Target, a DSBA-like thioredoxin domain-containing protein from Actinomycetota (possibly one domain of it): MTENSESTMEPIDVAADHVRGPLTGHLIVEYGDYECPYSRQAYRAIQRVEDGLDPGVRFAFRHFPLTEIHPHALAAAAAAEAAALQGRFWDMHDLLFHRQKALENDDLQRYAAELGLDIAQFDSDRAGAVVLRRIRRDVESGIASGEVLGTPTLFIDGVVHRAGYDAETLMAALTG

Starting design, a 74-residue minibinder: MKISDEEFKELLKEDRELVDKLYKLGRISEEDAEIVKEKLEEAEKNNEGKSDFFALAEAVLAYLIKVFKKKKKQ

Modelled complex:
């Protein structure tokens, strides 16, 4: 019995989503959690995919902080969005995953300082409504899809990818 | 750091609307939607005078994710 394969993912909104890579081509969307060890594994695999494909791949990251089991995940998401307001989303994204065991308030402030951010503005923004609404938008989109049951959850070209998320598996899915 | 009481009330209104939207989409049950709304009321009462971004976010996002994941397991 064959059913139609439907995209259930909320489409990319270029005004709101954090997207990097080429303007065209295949798209990977990750719903992830900066305190999730499996989201960090996907982060590393996606970097290898981005480095290894020609033409490249478009990549977007959406927040899905599992706050019940990861006590720092929401604060880390807020730090990423506060950095985004100063043009440094992807740099903070990298720091948060690279230093996943150091996500306390003082750690987040140190990362903002390392990136040269305005610290007073960073501290104000990460506690504010703009950042909260931005994170909520991603969480809502994940729940609305019906497919984001944990982190990481990957969509390739709008279709949920349930196979493995190691680099070789992802490259095969994108080229095959 | 604090959000204003006015912003906090607006965020709670938006969260109630989100709960209704997720129920209409079939992502959470009617019973769980009512429970989330009760938790939003508790969060409003417990955060009166605190207006803390993390207290609001933890009460809302964590609980929405929890009830969504519970429904999917059923």
């Amino acid at each position: 019995m064959t059913e139609n394969s439907e995209s259930t993912m909320e489409p990319i909104d270029v005004a709101a989503d954090h997207v990097r890579g080429p303007l065209t081509g295949h798209l990977i969307v990750e719903y992830g959690d900066y305190e999730c060890p499996y989201s960090r594994q996907a982060y590393r695999a996606i970097q290898r995919v981005e480095d290894g494909l020609d033409p490249g791949v478009r990549f977007a990251f959406r927040h899905f902080p599992l706050t019940e089991i990861h006590p720092h995940a929401l604060a880390a998401a807020a730090a990423a969005e506060a950095a985004a307001l100063q043009g440094r989303f992807w740099d903070m994204h990298d720091l948060l995953f690279h230093r996943q065991k150091a996500l306390e308030n003082d750690d987040l402030q140190r990362y903002a300082a390392e990136l040269g951010l305005d610290i007073a503005q960073f501290d104000s923004d990460r506690a504010g409504a703009v950042v909260l609404r931005r994170i909520r938008r991603d969480v809502e989109s994940g729940i609305a899809s019906g497919e984001v049951l944990g982190t990481p959850t990957l969509f390739i070209d709008g279709v949920v990818h349930r196979a493995g998320y190691d680099a070789e598996t992802l490259m095969a899915a994108l080229t095959g | 750091m604090k959000i204003s009481d006015e912003e906090f009330k607006e965020l709670l209104k938006e969260d109630r609307e989100l709960v209704d939207k997720l129920y209409k989409l079939g992502r959470i049950s009617e019973e769980d939607a009512e429970i989330v709304k009760e938790k939003l009321e508790e969060a409003e009462k417990n955060n009166e005078g605190k207006s803390d971004f993390f207290a609001l976010a933890e009460a809302v996002l964590a609980y929405l994710i929890k009830v969504f994941k519970k429904k999917k397991k059923q």

The site centers on a target helix carrying Leu132, Arg133, Arg136, Glu140, Ile143 and Ala144, flanked by loops at Phe64–Glu68 and Gly146–Leu149. The binder covers it with helices 1 and 3 and a loop containing Arg27. All structures and binding effects described here are inferred by computation, not observed in experiments.

A62S+L64Q, in binder helix 3, leaves predicted affinity about unchanged. Position 62 gives up a faint contact with target Thr67, while Gln64 rests on target Gly146, where leucine only grazed Ile143. The binder also shifts: helix 1 loses packing on the target's Arg133, Glu140 and Ala144, and binder Glu58 approaches the like charge of target Glu68. Gains and losses may cancel, and the starting design remains the current lead.

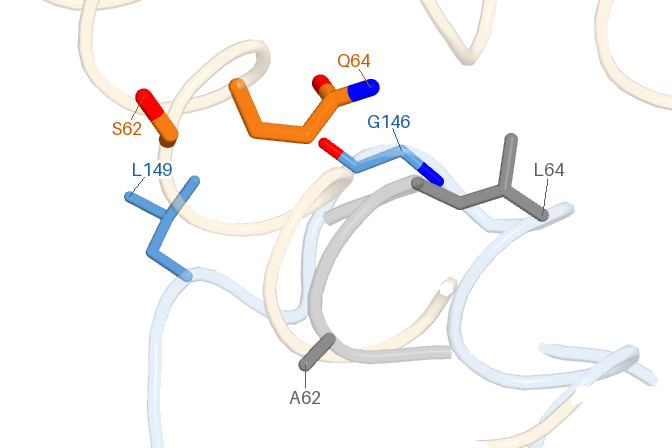
A62S+L64Q near target Gly146 and Leu149, with the old binder laid onto the new pose, old side chains in gray, new ones in orange and target residues in blue. Here and below, any dashes link polar atoms that lie close in one sampled model; the text goes by what most predictions agree on, which may be fewer bonds.

R27Q is far less likely to bind, by the model. In the current lead, this loop arginine hydrogen-bonds to the backbone of target Ile143 and Ala144 and packs against both, as well as Gly146. Exposed carbonyls at the end of a helix suit a long, positively charged hydrogen-bond donor. Glutamine is shorter and neutral, and the mutant has no reliable placement on the target.

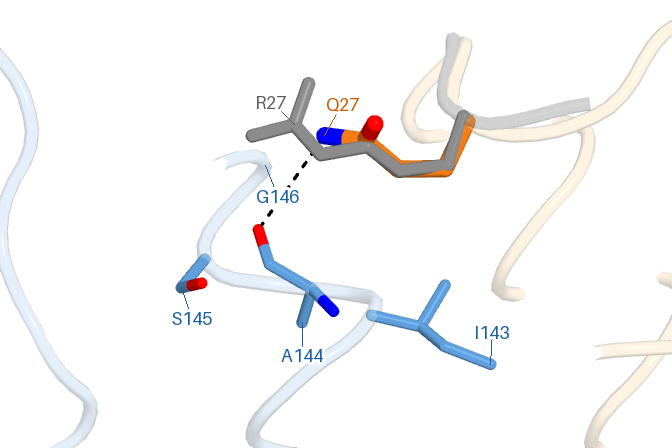
R27Q beside target Ile143, Ala144, Ser145 and Gly146.

L61V+A62G is predicted to bind more tightly and becomes the current lead. Binder Leu61 lay against target Arg136 and Val139, whereas the shorter valine meets Pro65. Gly62 brushes target Thr67, just as alanine did. Less bulk may help helix 3 settle against the target loop, but the contribution of each mutation cannot be separated.

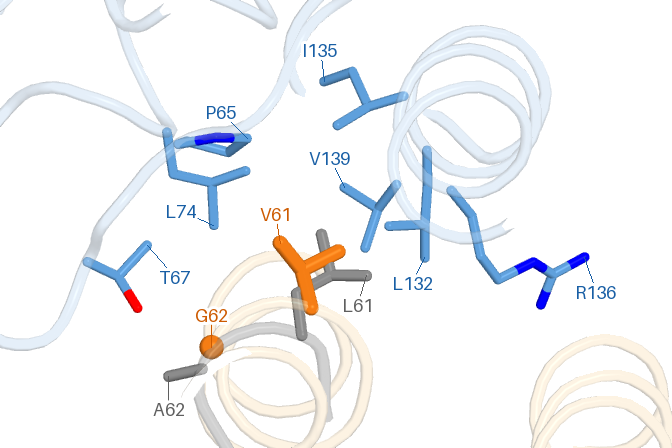
L61V+A62G with target Pro65, Thr67, Leu74, Arg136 and Val139.

For G62Q, predicted affinity is much lower. The binder's new glutamine makes only glancing contact with target Thr67 and Glu68, which does little to explain the drop. Since glycine, alanine and serine all appear tolerated here, there may be room only for a small residue.

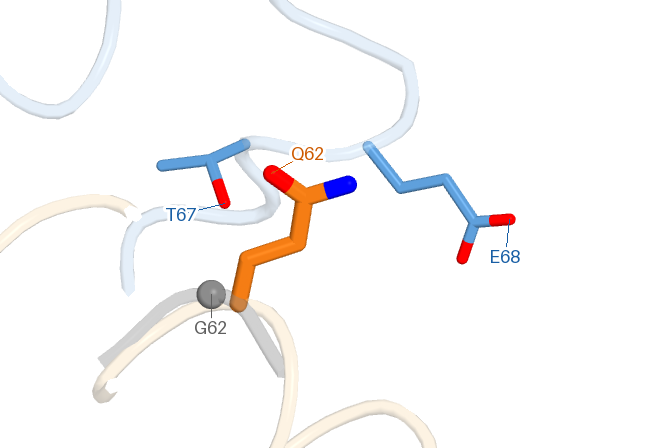
G62Q next to target Thr67 and Glu68.

L25Q, in binder helix 1, scores far below the current lead. Leucine covers the methyl group of target Ala144, which glutamine hardly reaches. Binder Leu22 also comes off Ala144, and Arg27 off target Gly146. A polar amide probably disrupts a small hydrophobic cluster that holds these neighbors in place.

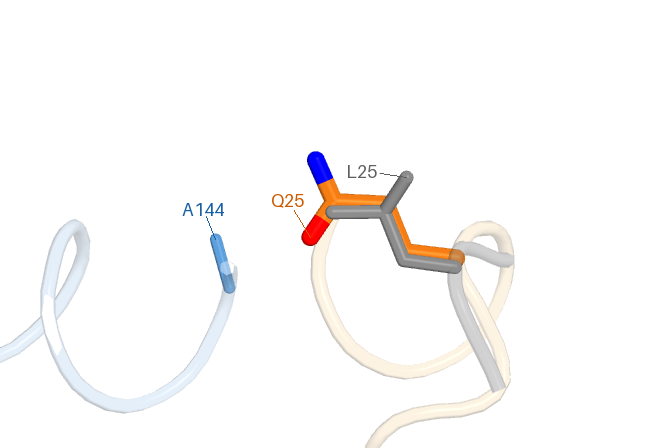
L25Q opposite target Ala144.

The model finds L18A less likely to bind. Binder Leu18 spans target Arg136 and Glu140, whose charged tips sit on nonpolar stems that a leucine can lie against. Alanine keeps only the Glu140 contact, and binder Lys21 stops packing there. The methyl group seems too short to fill this part of the interface.

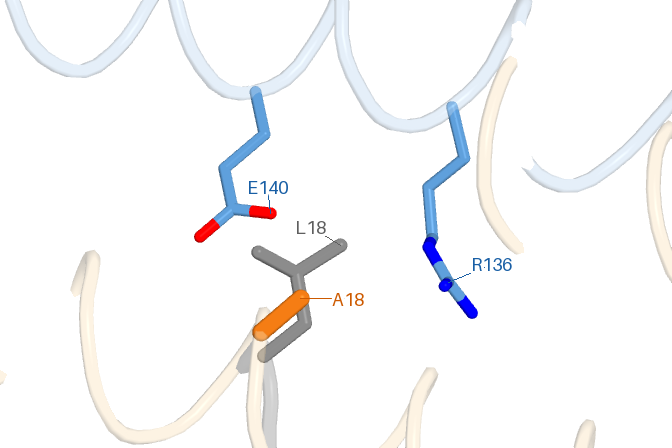
L18A with target Arg136 and Glu140.

R27G is computed to be highly unfavorable. Glycine removes the side chain that hydrogen-bonds to the backbone of target Ile143 and Ala144, and it probably loosens the binder loop too. As with glutamine, the model cannot settle on a bound arrangement.

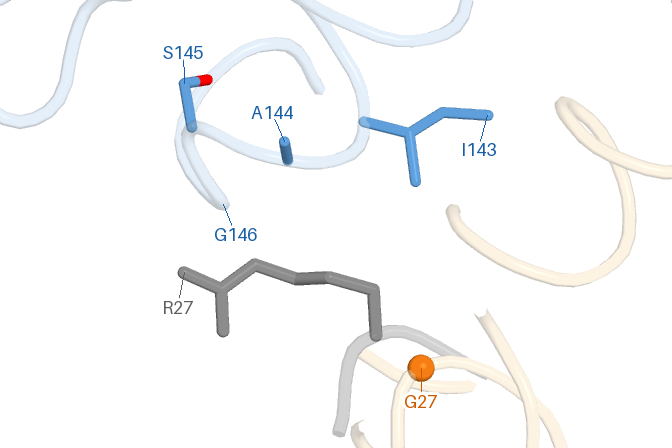
R27G near target Ile143, Ala144, Ser145 and Gly146.

V61I+L64I is predicted to bind more weakly. Binder position 61 trades target Pro65 for Val139, and Ile64 skims target Ile143 much as leucine did. Elsewhere, binder Leu22 and Leu56 lose their hold on target Ala144 and Leu132, respectively. These conservative mutations may change how helix 3 sits, though neither is tested alone.

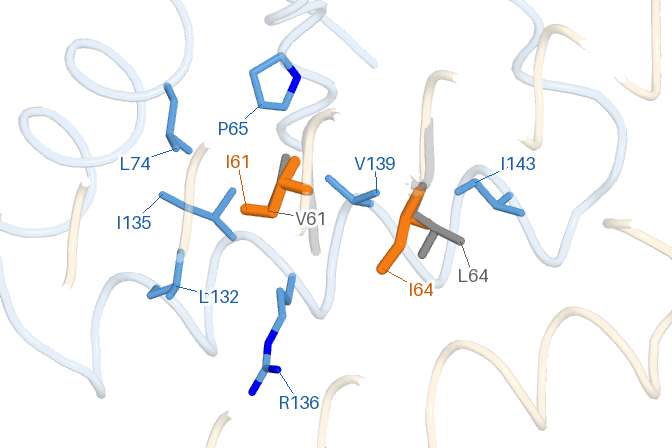
V61I+L64I with target Pro65, Arg136, Val139 and Ile143.

With E58W+K66R, predicted affinity is lower. Binder Glu58 lightly touched target Thr67 and Leu74, and Lys66 packed on target Glu68. Neither replacement finds a lasting partner, despite the tryptophan's large surface and the arginine's retained charge. Binder Phe53 also lifts away from target Ala127 and Gly128, so the larger side chains end up with less contact.

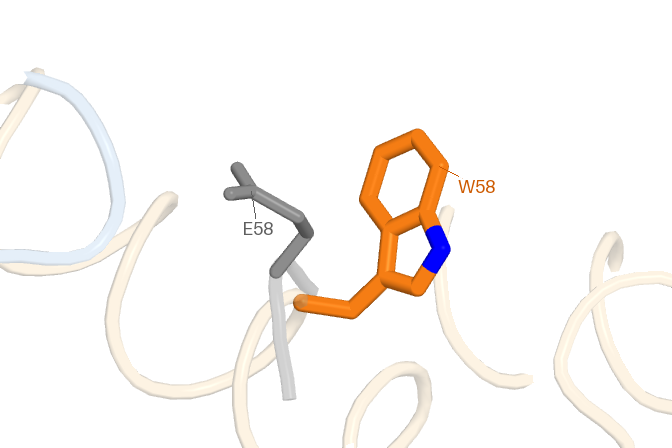
E58W with the old binder laid onto the new pose and no target residue close enough to be drawn.

E10Q+R27P scores well below the current lead. Binder position 10 stays on the fringe of target Arg133. Pro27 still packs on target Ile143, but it cannot donate hydrogen bonds and loses Ala144 and Gly146. Given the other mutants at position 27, the missing arginine is the likelier cause.

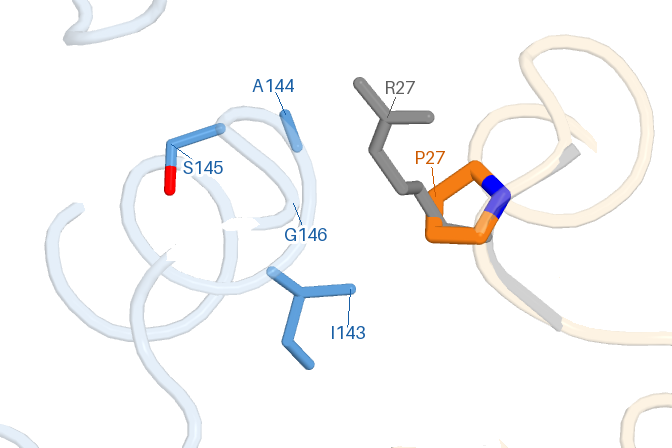
R27P beside target Ile143, Ala144, Ser145 and Gly146.

R27E+F68L is much less likely to bind, by the model, and yields no trustworthy complex. Glutamate brings a negative charge to the target carbonyls that accepted hydrogen bonds from binder Arg27. Leucine replaces the binder ring that lay across target Ile143, Gly146 and Leu149. Losing Arg27 could account for the whole result, so the cost of F68L is unknown.

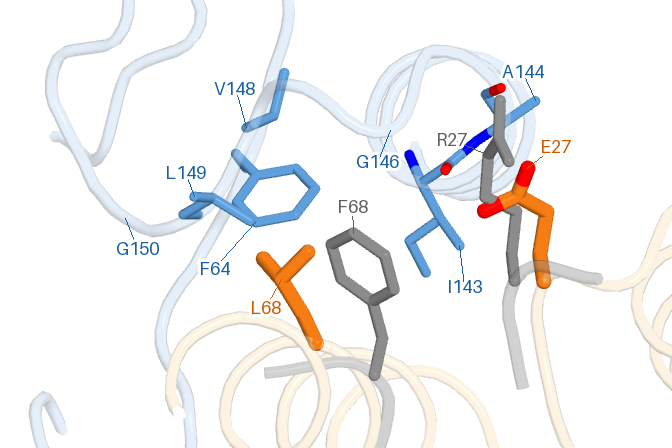
R27E+F68L with target Phe64, Ile143, Ala144, Gly146 and Leu149.

R27M is predicted to bind far more weakly. Methionine resembles the nonpolar stem of arginine and preserves packing on target Ile143 and Ala144, but the backbone hydrogen bonds and the Gly146 contact disappear. Binder Leu22 also leaves target Ala144, and Phe68 leaves target Leu149. Packing alone appears insufficient, which points to arginine's charged, hydrogen-bonding tip as the important feature.

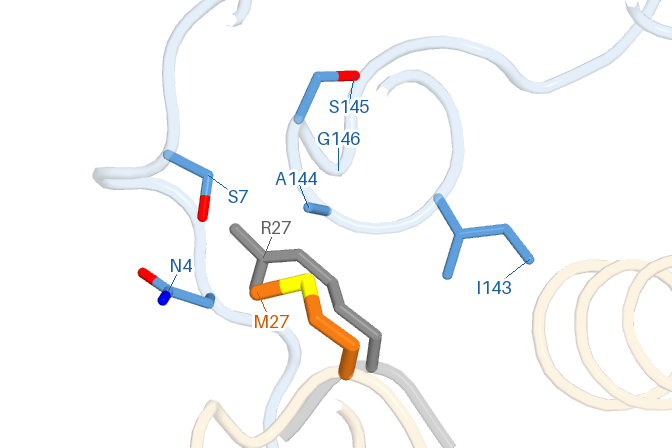
R27M near target Ile143, Ala144, Ser145 and Gly146.

E7M+V60D is computed to be unfavorable. Binder Met7 rests on target Ala129 as glutamate did. Asp60 keeps valine's contact with target Arg136 and adds a salt bridge to it, while binder Glu10 pairs with target Arg133. These gains do not explain the outcome. One possibility is that taking aspartate out of water costs more than its salt bridge returns.

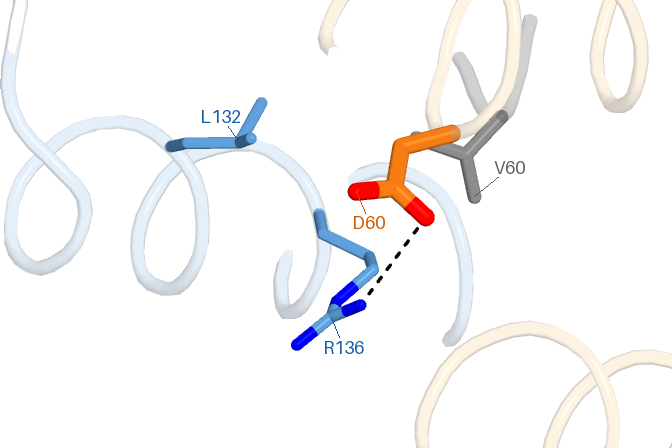
V60D with target Leu132 and Arg136.

L11D+V61Y scores below the current lead. Binder Leu11 packed on target Ala129, Leu132 and Arg133. Aspartate exchanges that packing for salt bridges to Arg133 and Arg136, lying against the latter and keeping a backbone hydrogen bond to it. Tyr61 leaves target Pro65, hydrogen-bonds to Arg136 and packs on Val139 and Ile143. The binder moves, however: its Lys21 loses the salt bridge to target Glu140, its Glu14 comes near that same negative charge, and its Leu22 slips off target Ile143. The new polar contacts apparently fail to pay for the rearrangement.

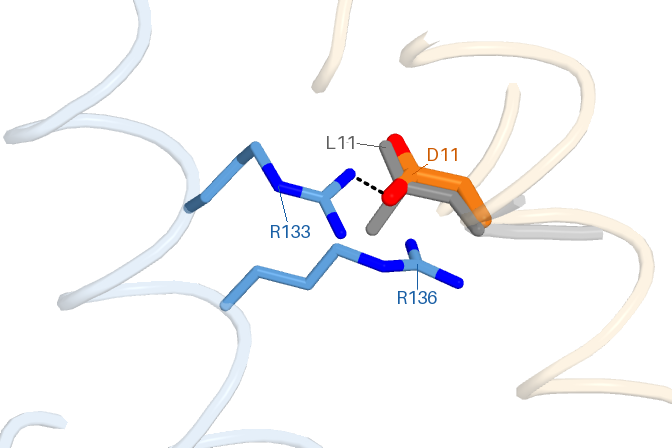
L11D with target Arg133 and Arg136, the old binder laid onto the new pose.

For E41D+F53Y, predicted affinity is much higher, and this mutant becomes the current lead. Position 41, in binder helix 2, has no stable target contact either way. Tyr53 stays on target Leu132 but drops phenylalanine's contacts with Ala127 and Gly128. Binder Phe54 takes up packing on Leu132 as Leu11 and Leu56 release it, and Lys21 stops packing on target Glu140. Binder Glu7 gains a salt bridge to target Arg133, and Glu58 a backbone hydrogen bond with target Thr67. Its place at the interface makes tyrosine the more plausible driver, but an indirect effect of E41D cannot be excluded.

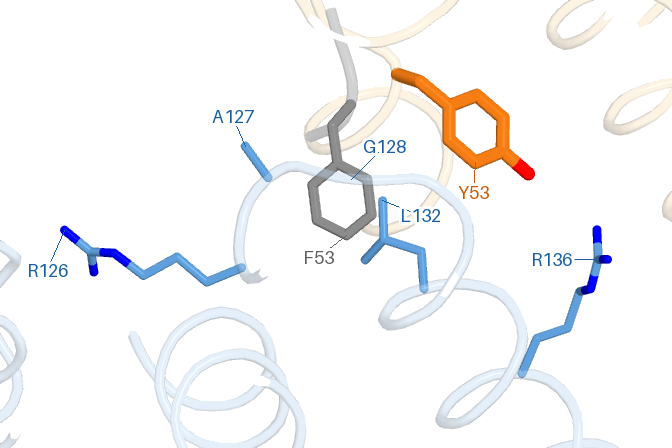
F53Y with target Ala127, Gly128, Leu132 and Arg136.

A57L is computed to be favorable and is carried forward. Binder Ala57 only grazed target Leu74, while leucine extends to Leu132 and the stem of Arg136. It probably fills a nonpolar gap under helix 3, outweighing the lost contact between binder Ile65 and target Val139.

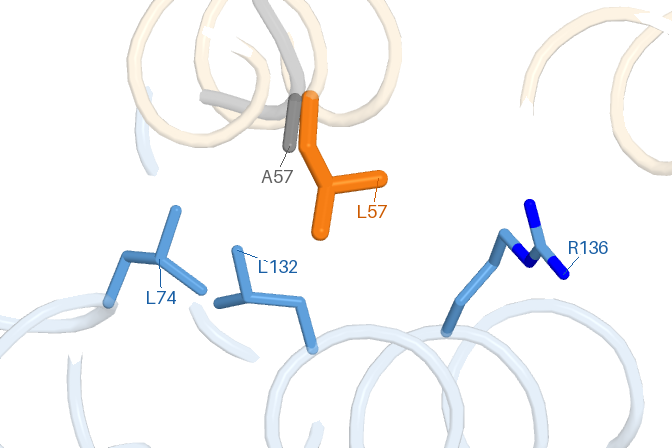
A57L among target Leu74, Leu132 and Arg136.

The best design overall is E41D+F53Y+A57L+L61V+A62G, predicted to bind far more tightly than the start: MKISDEEFKELLKEDRELVDKLYKLGRISEEDAEIVKEKLDEAEKNNEGKSDYFALLEAVVGYLIKVFKKKKKQ

Its interface is modelled with confidence. In this complex, binder Tyr53 hydrogen-bonds to target Arg136, Val61 packs on target Val139, and Gly62 makes a backbone hydrogen bond with target Thr67.

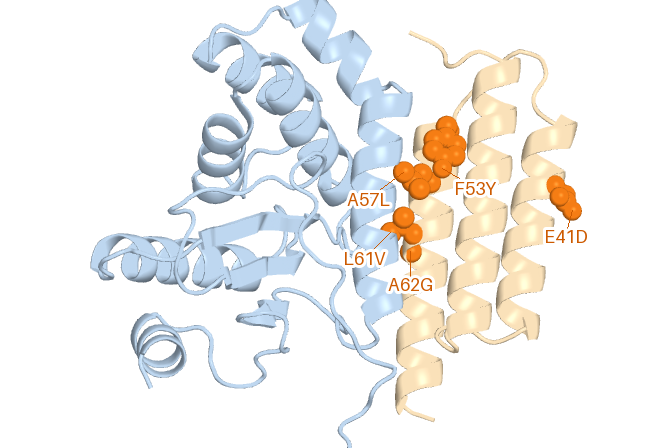
The whole final complex, with the target in pale blue, the binder in pale orange and side chains that differ from the start as orange spheres.

The predictions most consistently favor arginine at binder position 27, hydrogen-bonding to the backbone of target Ile143 and Ala144. They also favor leucine at binder position 25 over target Ala144, and at 18 and 57 against the stem of target Arg136. The preferred helix 3 combines Tyr53 on target Leu132 with a compact Val61 and Gly62, although those mutations were introduced in pairs. Around this core, the final model has binder Glu7, Glu14 and Asp15 pairing with the target's arginines, Lys21 and Lys66 pairing with its glutamates, and Leu11, Phe54 and Phe68 covering nonpolar patches.

By the model, the changes to avoid are replacing Arg27, shortening Leu18, making position 25 polar and putting a long side chain at 62. Mutants that swap binder Leu11 or Val60 for aspartate also score lower despite new salt bridges, which suggests that this target rewards charge pairing only when the hydrophobic packing is kept.